Student: Which surface of the archaeal small ribosomal subunit protein eS24 does this 94-residue minibinder cover?

The target is: MELKILEKKDNPLLHRVEVKFEVSHPKSKTPSRDEVRNLLAANLNADKNRVILDNMHTPFGSTTTTGFAKIYDDVENAKKIEPDYILIRNKLIEKKEEE

The starting binder is: SMRKRIARELMGKLEIIRRMVEAGVPLRVLAATGIKVAVEYVDDEDPLLPFDNLVDKILWFLHVPGNPLSEDAKQELLMMIEGTRKEYEEMLAQ

Folding the sequences together gives this model.
């Protein structure tokens, strides 16, 4: 399993770097979102909690997953900008249930 | 096992999604439904994974420019749903 950065754009207005990436996983299933976040953090030398995986998609018949991620300069900026479901799916906040 | 219990629950949610797709439910509603399930099971990461991938596929269709509600897109979603169902059957068989 190998991650490659396809595009990398600085967005200073939103305090983040926007990344288009590709993960090659021949003969294996789509990697988990957590595995992809780990790969992104390592590749970009960023703290995992500042890496927001927005989406990922494996085209039909492909062993390559492509996706989009946002790396914030500060986790608090991510919490201000991203909708709650994105934050929950990235494990930055808990779901709203009282348990 | 808890893993198998969650897998069975997610198979039920998956069947609901399949019926919605066959009934022509708009992508926005499919996405909202899928997101609600993905958030509900967010702490059950291992059994959630196949369903979570389906949710990302629905979200991908929702954000692609053009006409993602075509009959081809519907068939592609149904194919992915069947693949997802098979992954859960494999989990239950272990």
């Amino acid at each position: 399993m190998e991650l490659k950065i396809l595009e990398k754009k600085d967005n200073p207005l939103l305090h983040r770097v926007e990344v288009k990436f590709e993960v090659s996983h021949p003969k294996s299933k789509t990697p988990s979102r957590d595995e992809v976040r780990n790969l992104l953090a390592a590749n970009l030398n960023a703290d995992k909690n500042r890496v927001i995986l927005d989406n990922m998609h494996t085209p039909f018949g492909s062993t390559t997953t492509t996706g989009f991620a946002k790396i914030y300069d500060d986790v608090e900026n991510a919490k201000k900008i991203e909708p709650d479901y994105i934050l929950i799916r990235n494990k930055l906040i808990e779901k709203k249930e009282e348990e | 096992s808890m893993r198998k219990r969650i897998a069975r629950e997610l198979m039920g949610k998956l069947e609901i999604i399949r019926r919605m797709v066959e009934a022509g439910v708009p992508l926005r509603v499919l996405a909202a439904t899928g997101i609600k399930v993905a958030v509900e099971y967010v702490d059950d990461e291992d059994p959630l994974l196949p369903f979570d991938n389906l949710v990302d596929k629905i979200l991908w269709f929702l954000h692609v420019p053009g006409n993602p509600l075509s009959e081809d897109a519907k068939q592609e979603l149904l194919m992915m749903i069947e693949g997802t169902r098979k992954e859960y059957e494999e989990m239950l068989a272990q």

Tutor: It covers a strand region around M56 and H57, neighbouring loops carrying S32 and F60, and a helical patch at Y85 and I88. The target's R33, R89, K91 and K95 add positive charge. The binder's second helix meets the helical patch, its third runs from the charged residues to the strands, and its fourth reaches target F60. Every structure and outcome here comes from a computer prediction, with nothing measured in a laboratory.

Student: What happens with D56→Q + E76→F in the binder?

Tutor: The variant ranks far lower and cannot be placed reliably on the target. Binder D56, in the third helix, forms salt bridges with target R33 and R89, while E76 only grazes target F60. Removing a negative charge between two arginines is a plausible cause, though neither substitution is tested alone.

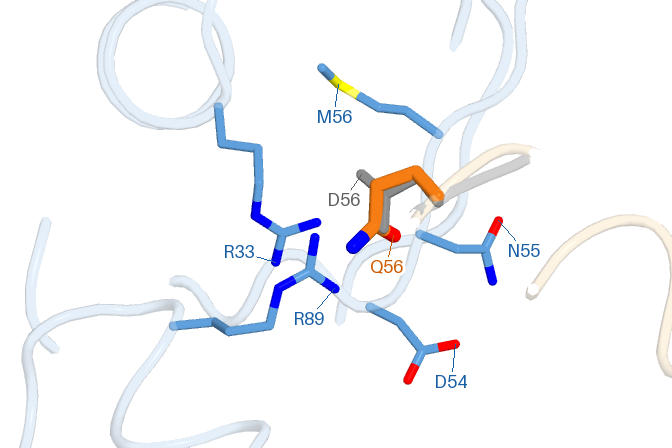
D56→Q laid onto the earlier pose, with the old side chain gray, the new one orange, and target residues including R33, M56 and R89 blue. Here and below, any dashes link polar atoms that lie close in one sampled model; only those that persist from model to model count as bonds in the text.

Student: How about I35→F + V42→S + D43→E + M79→W?

Tutor: Computed binding goes down sharply, leaving no dependable pose. In the starting binder, I35 rests on target Y85, V42 on I88 and K91, and M79 on F60, while D43 skims K95. Larger rings may crowd these spots, and serine offers less nonpolar surface than valine, but the effects cannot be separated.

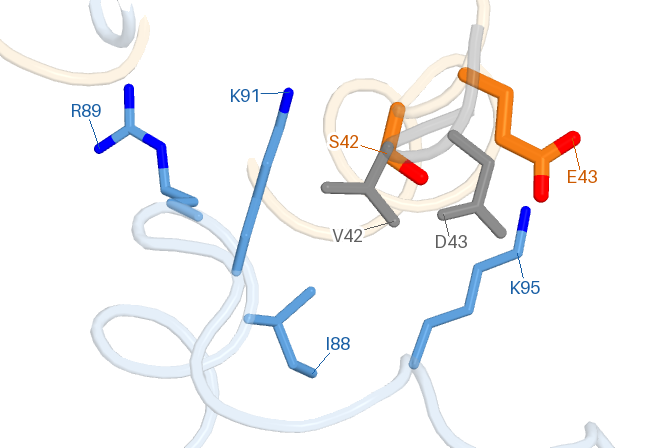
V42→S + D43→E beside target I88, K91 and K95.

Student: And E40→I + V55→S?

Tutor: This pair is predicted to be very damaging, again without a trustworthy placement. Binder E40 has a backbone hydrogen bond with target K95, and V55 hardly reaches target R89. Those modest contacts do not explain so large a drop.

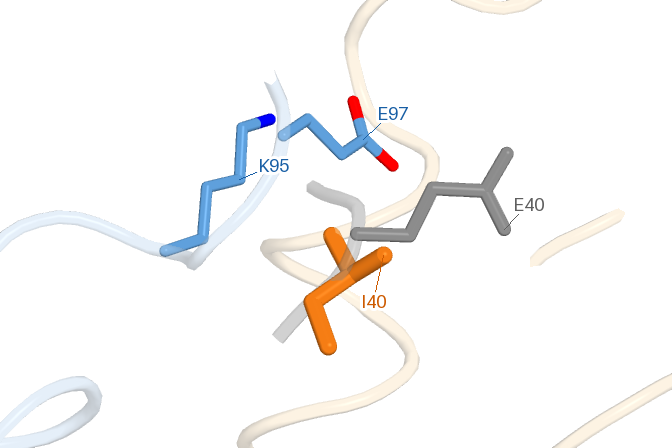
E40→I laid onto the earlier pose, near target K95 and E97.

Student: What does N53→H do?

Tutor: Predicted affinity increases, and this variant becomes the running best. The asparagine, in the binder's third helix, only brushes target T30, P31 and M56. Histidine lies against T30 and hydrogen bonds to the backbone of P31, so its larger polar ring seems to span a gap to this loop. Binder E87 also gains a salt bridge with target K29.

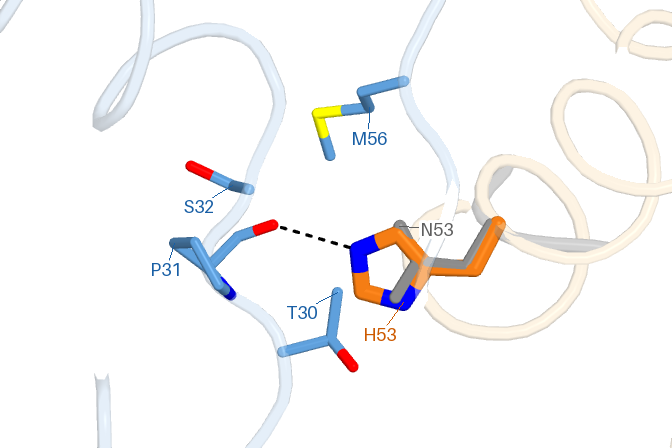
N53→H beside target T30, P31, S32 and M56.

Student: With H53 in place, what about K57→S + H63→R?

Tutor: Computed binding goes up greatly, and both substitutions carry forward. Serine keeps the packing and hydrogen bonding that lysine has with target H57. Arginine reaches target F68 from a position where histidine has no lasting contact. Binder D56 also settles against target R33 and N55, and binder W60 against F68, although the E87 salt bridge disappears. The third helix may sit more snugly on the strands, but the credit belongs to the pair.

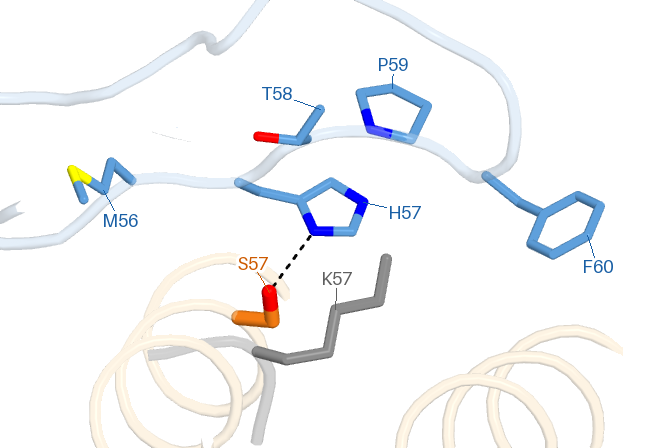
K57→S beside the target stretch from M56 to F60.

Student: How does W60→F + P65→E + Q75→R + T84→I fare?

Tutor: It ranks higher and becomes the running best. Binder F60 retains tryptophan's contacts with target H57, T66, G67 and F68, and adds N55 and M56. Binder S57 gains a hydrogen bond between its backbone and that of target M56, while binder V64 meets F68 and E76 meets H57. The smaller ring may allow a closer approach. The other three positions make no persistent target contact, yet could contribute indirectly.

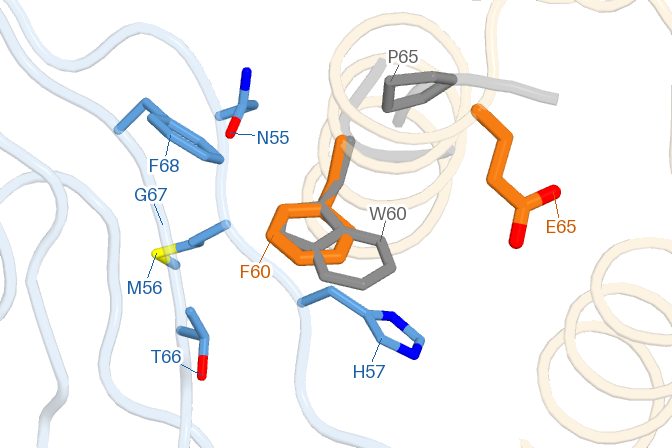
W60→F + P65→E with target N55 to H57 and T66 to F68.

Student: What follows from H53→K + S57→T + F60→Y + F61→L?

Tutor: Predicted affinity is much lower. In the binder, K53 lets go of the target loop at T30 and P31, and T57 loses serine's hydrogen bonds with target M56 and H57. Y60 no longer rests on M56, and L61 gives up phenylalanine's contact with H57. Even similar side chains can accompany widespread losses, and no single substitution can be blamed here.

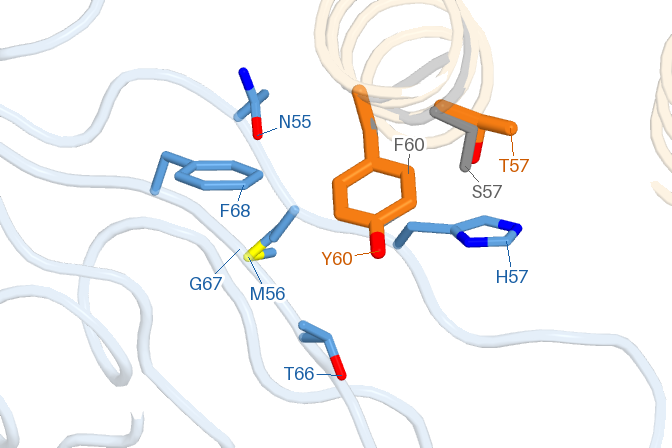
F60→Y + S57→T near target M56, H57 and F68.

Student: What about L59→F alone?

Tutor: It is predicted to be tolerated, with no real gain, so the running best keeps leucine. That third-helix leucine lightly touches target D54, N55 and R89, whereas phenylalanine leans on Y85. Binder I35 gains contact with target R89, and D43 loses its salt bridge to K95. An added aromatic contact need not improve the whole interface.

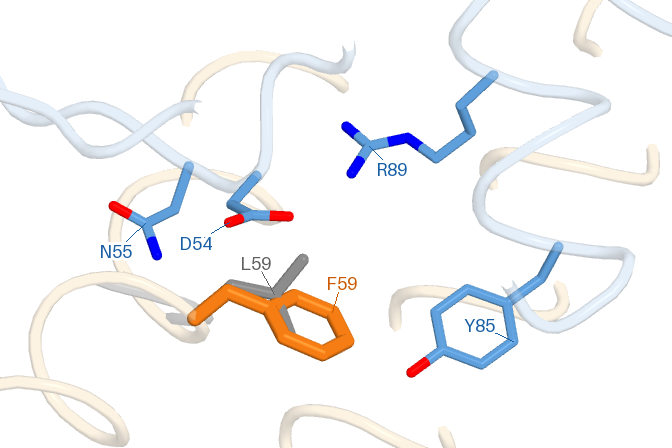
L59→F among target D54, N55, Y85 and R89.

Student: And F61→R + E76→K?

Tutor: Predicted affinity decreases steeply. Binder F61 lies against target H57, which arginine scarcely reaches. Binder E76, in the fourth helix, contacts target H57 and P59 and hydrogen bonds to H57 and the backbone of target F60; lysine keeps none of this. The backbone bond from binder S57 to target M56 also goes. A new salt bridge from binder R63 to target D54 apparently cannot compensate.

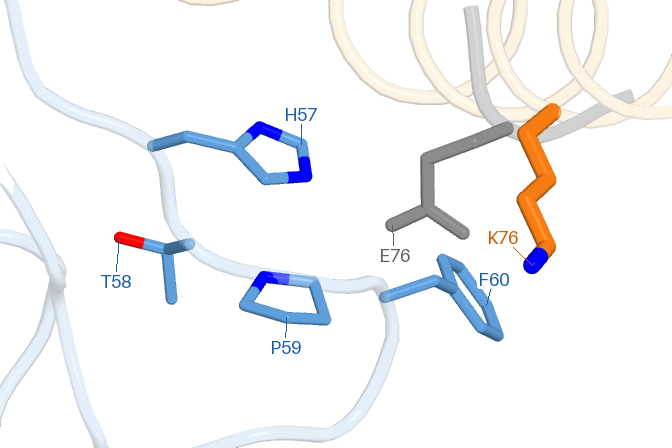
E76→K beside target H57, T58, P59 and F60.

Student: What does F61→N do by itself?

Tutor: It ranks far lower, which isolates position 61 as important. Asparagine makes only glancing contact with target H57. Binder S57 loses its backbone bond to target M56, binder F60 comes off M56, and E76 stops packing against H57. The phenylalanine ring probably supports this whole cluster.

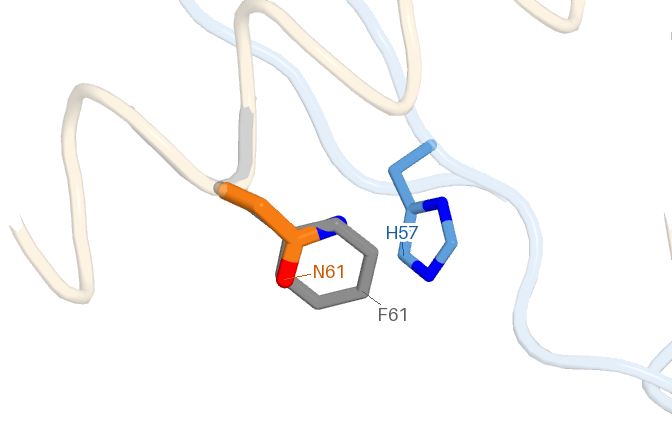
F61→N next to target H57.

Student: How does D43→N compare?

Tutor: Computed binding is essentially unchanged, and D43 stays. Neutralizing this binder loop residue reduces its salt bridge with target K95 to a faint contact. That charge pair seems dispensable, perhaps because pairs between flexible loops compete with water.

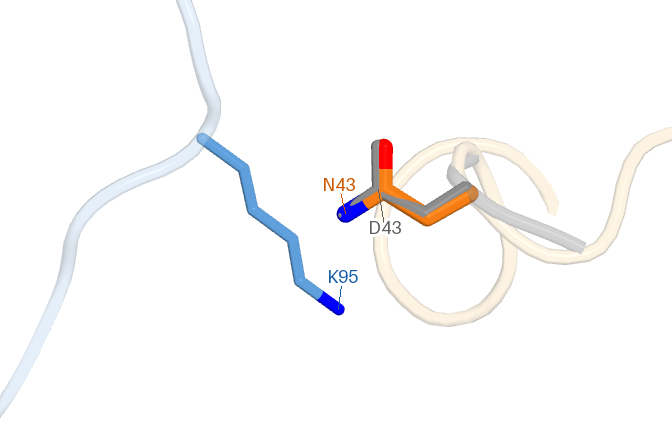
D43→N next to target K95.

Student: What about D52→Y + V55→E + S57→T + F61→L?

Tutor: The combination is predicted to be severely damaging, and its pose is too uncertain to read. It removes the charge that pairs binder D52 with target R89, puts a charge at the marginal V55, and alters two residues that hold target H57. S57→T + F61→L also occurs in an earlier variant that ranks far lower, which makes that pair suspect without proving it responsible.

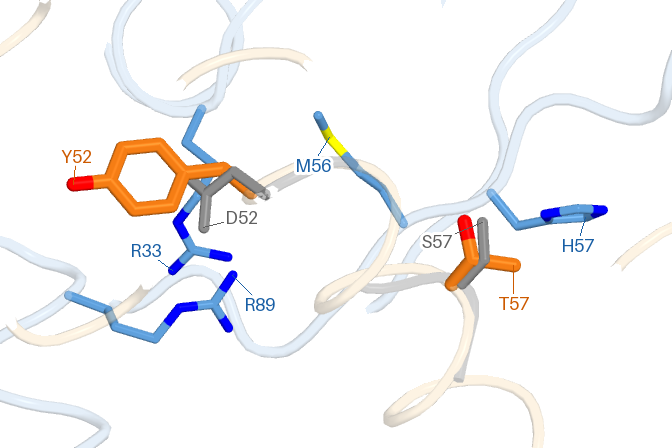
S57→T + D52→Y laid onto the earlier pose, with target R33, M56, H57 and R89.

Student: What happens with F60→W + L62→R?

Tutor: The variant ranks about level with the running best and is not adopted. Tryptophan covers target N55, M56, H57 and F68 but misses T66 and G67, and binder E76 loses its hydrogen bond to H57. Position 62 has no stable contact either way. Either ring seems workable at binder position 60, a reason not to credit the earlier gain to W60→F alone.

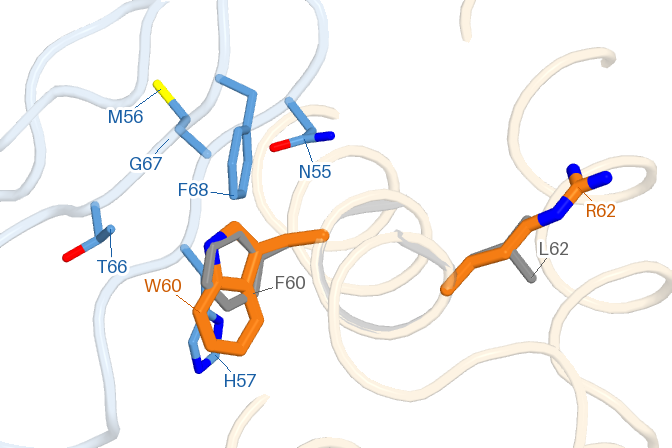
F60→W + L62→R with target N55 to H57 and T66 to F68.

Student: And I35→L + V39→E + V42→D + H53→K?

Tutor: Computed binding goes down a long way. Binder L35 still meets target Y85, but the acids lose the valines' packing, on Y85 and I88 for position 39 and on I88 and K95 for position 42. Binder K53 loses the hydrogen bond to target P31. Despite the lysines nearby, the target's helical patch appears to prefer nonpolar partners, though H53→K may share the blame.

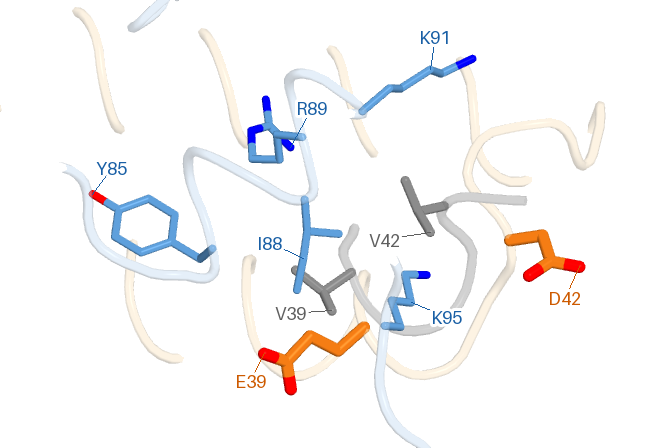
V42→D + V39→E near target Y85, I88, K91 and K95.

Student: How does E40→D + D52→G + H53→R + R63→L do?

Tutor: Predicted affinity is lower. Binder D40 preserves the backbone bond with target K95, and L63 still rests on F68. However, glycine gives up the salt bridge to target R89, and R53 touches target T30 without bonding to P31. Binder V39 also slips off I88. The losses at positions 52 and 53 are the likelier causes.

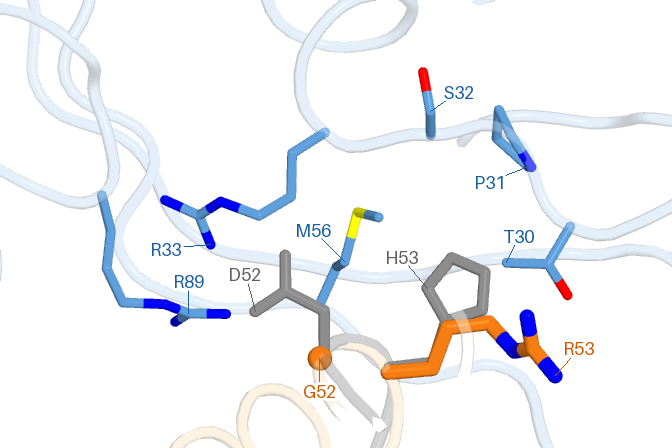
H53→R + D52→G with target T30, P31, R33 and R89.

Student: What does R63→Q change?

Tutor: Predicted affinity holds about steady, so arginine remains. Glutamine keeps the contact with target F68 and adds a hydrogen bond to N55, while binder D43 loses its salt bridge and binder F60 its contact with M56. Position 63 does not appear to need a positive charge.

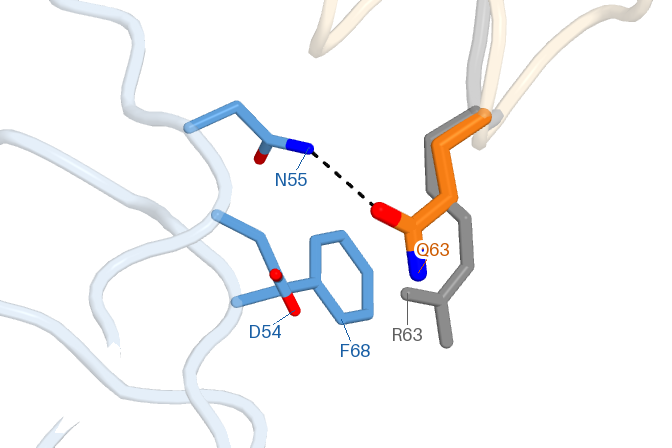
R63→Q beside target D54, N55 and F68.

Student: Which design is best overall?

Tutor: The one carrying N53→H + K57→S + W60→F + H63→R + P65→E + Q75→R + T84→I, which ranks far higher than the start.

Its sequence is: SMRKRIARELMGKLEIIRRMVEAGVPLRVLAATGIKVAVEYVDDEDPLLPFDHLVDSILFFLRVEGNPLSEDAKRELLMMIEGIRKEYEEMLAQ

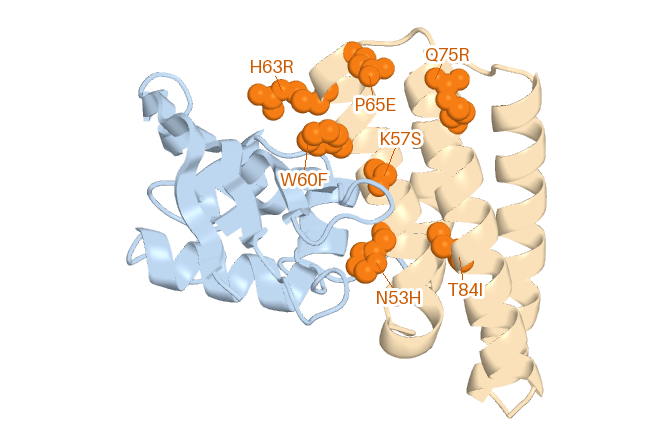
The final complex, with the target pale blue, the binder pale orange and the side chains that differ from the start as orange spheres.

Student: So what does this target want from a binder?

Tutor: The predictions favor a helix fitted closely against target M56, H57 and F68. On the binder, that means a small hydrogen-bonding serine at 57, phenylalanine or tryptophan at 60, and phenylalanine at 61, supported by E76 from the next helix. Arginine or glutamine at 63 can reach target F68, and histidine at 53 suits the target loop at T30 and P31. The evidence is clearest for binder H53 and F61, since single substitutions isolate their effects.

They also favor acids at binder positions 52 and 56, facing the target's arginines, and nonpolar side chains at 35, 39 and 42 over target Y85 and I88, though this rests on combined substitutions. Binder positions 43 and 59 allow some latitude. The predictions argue against a polar replacement for F61 and, less directly, against removing those two acids, reversing the charge at 76, placing lysine or arginine at 53, or putting charges on the nonpolar patch.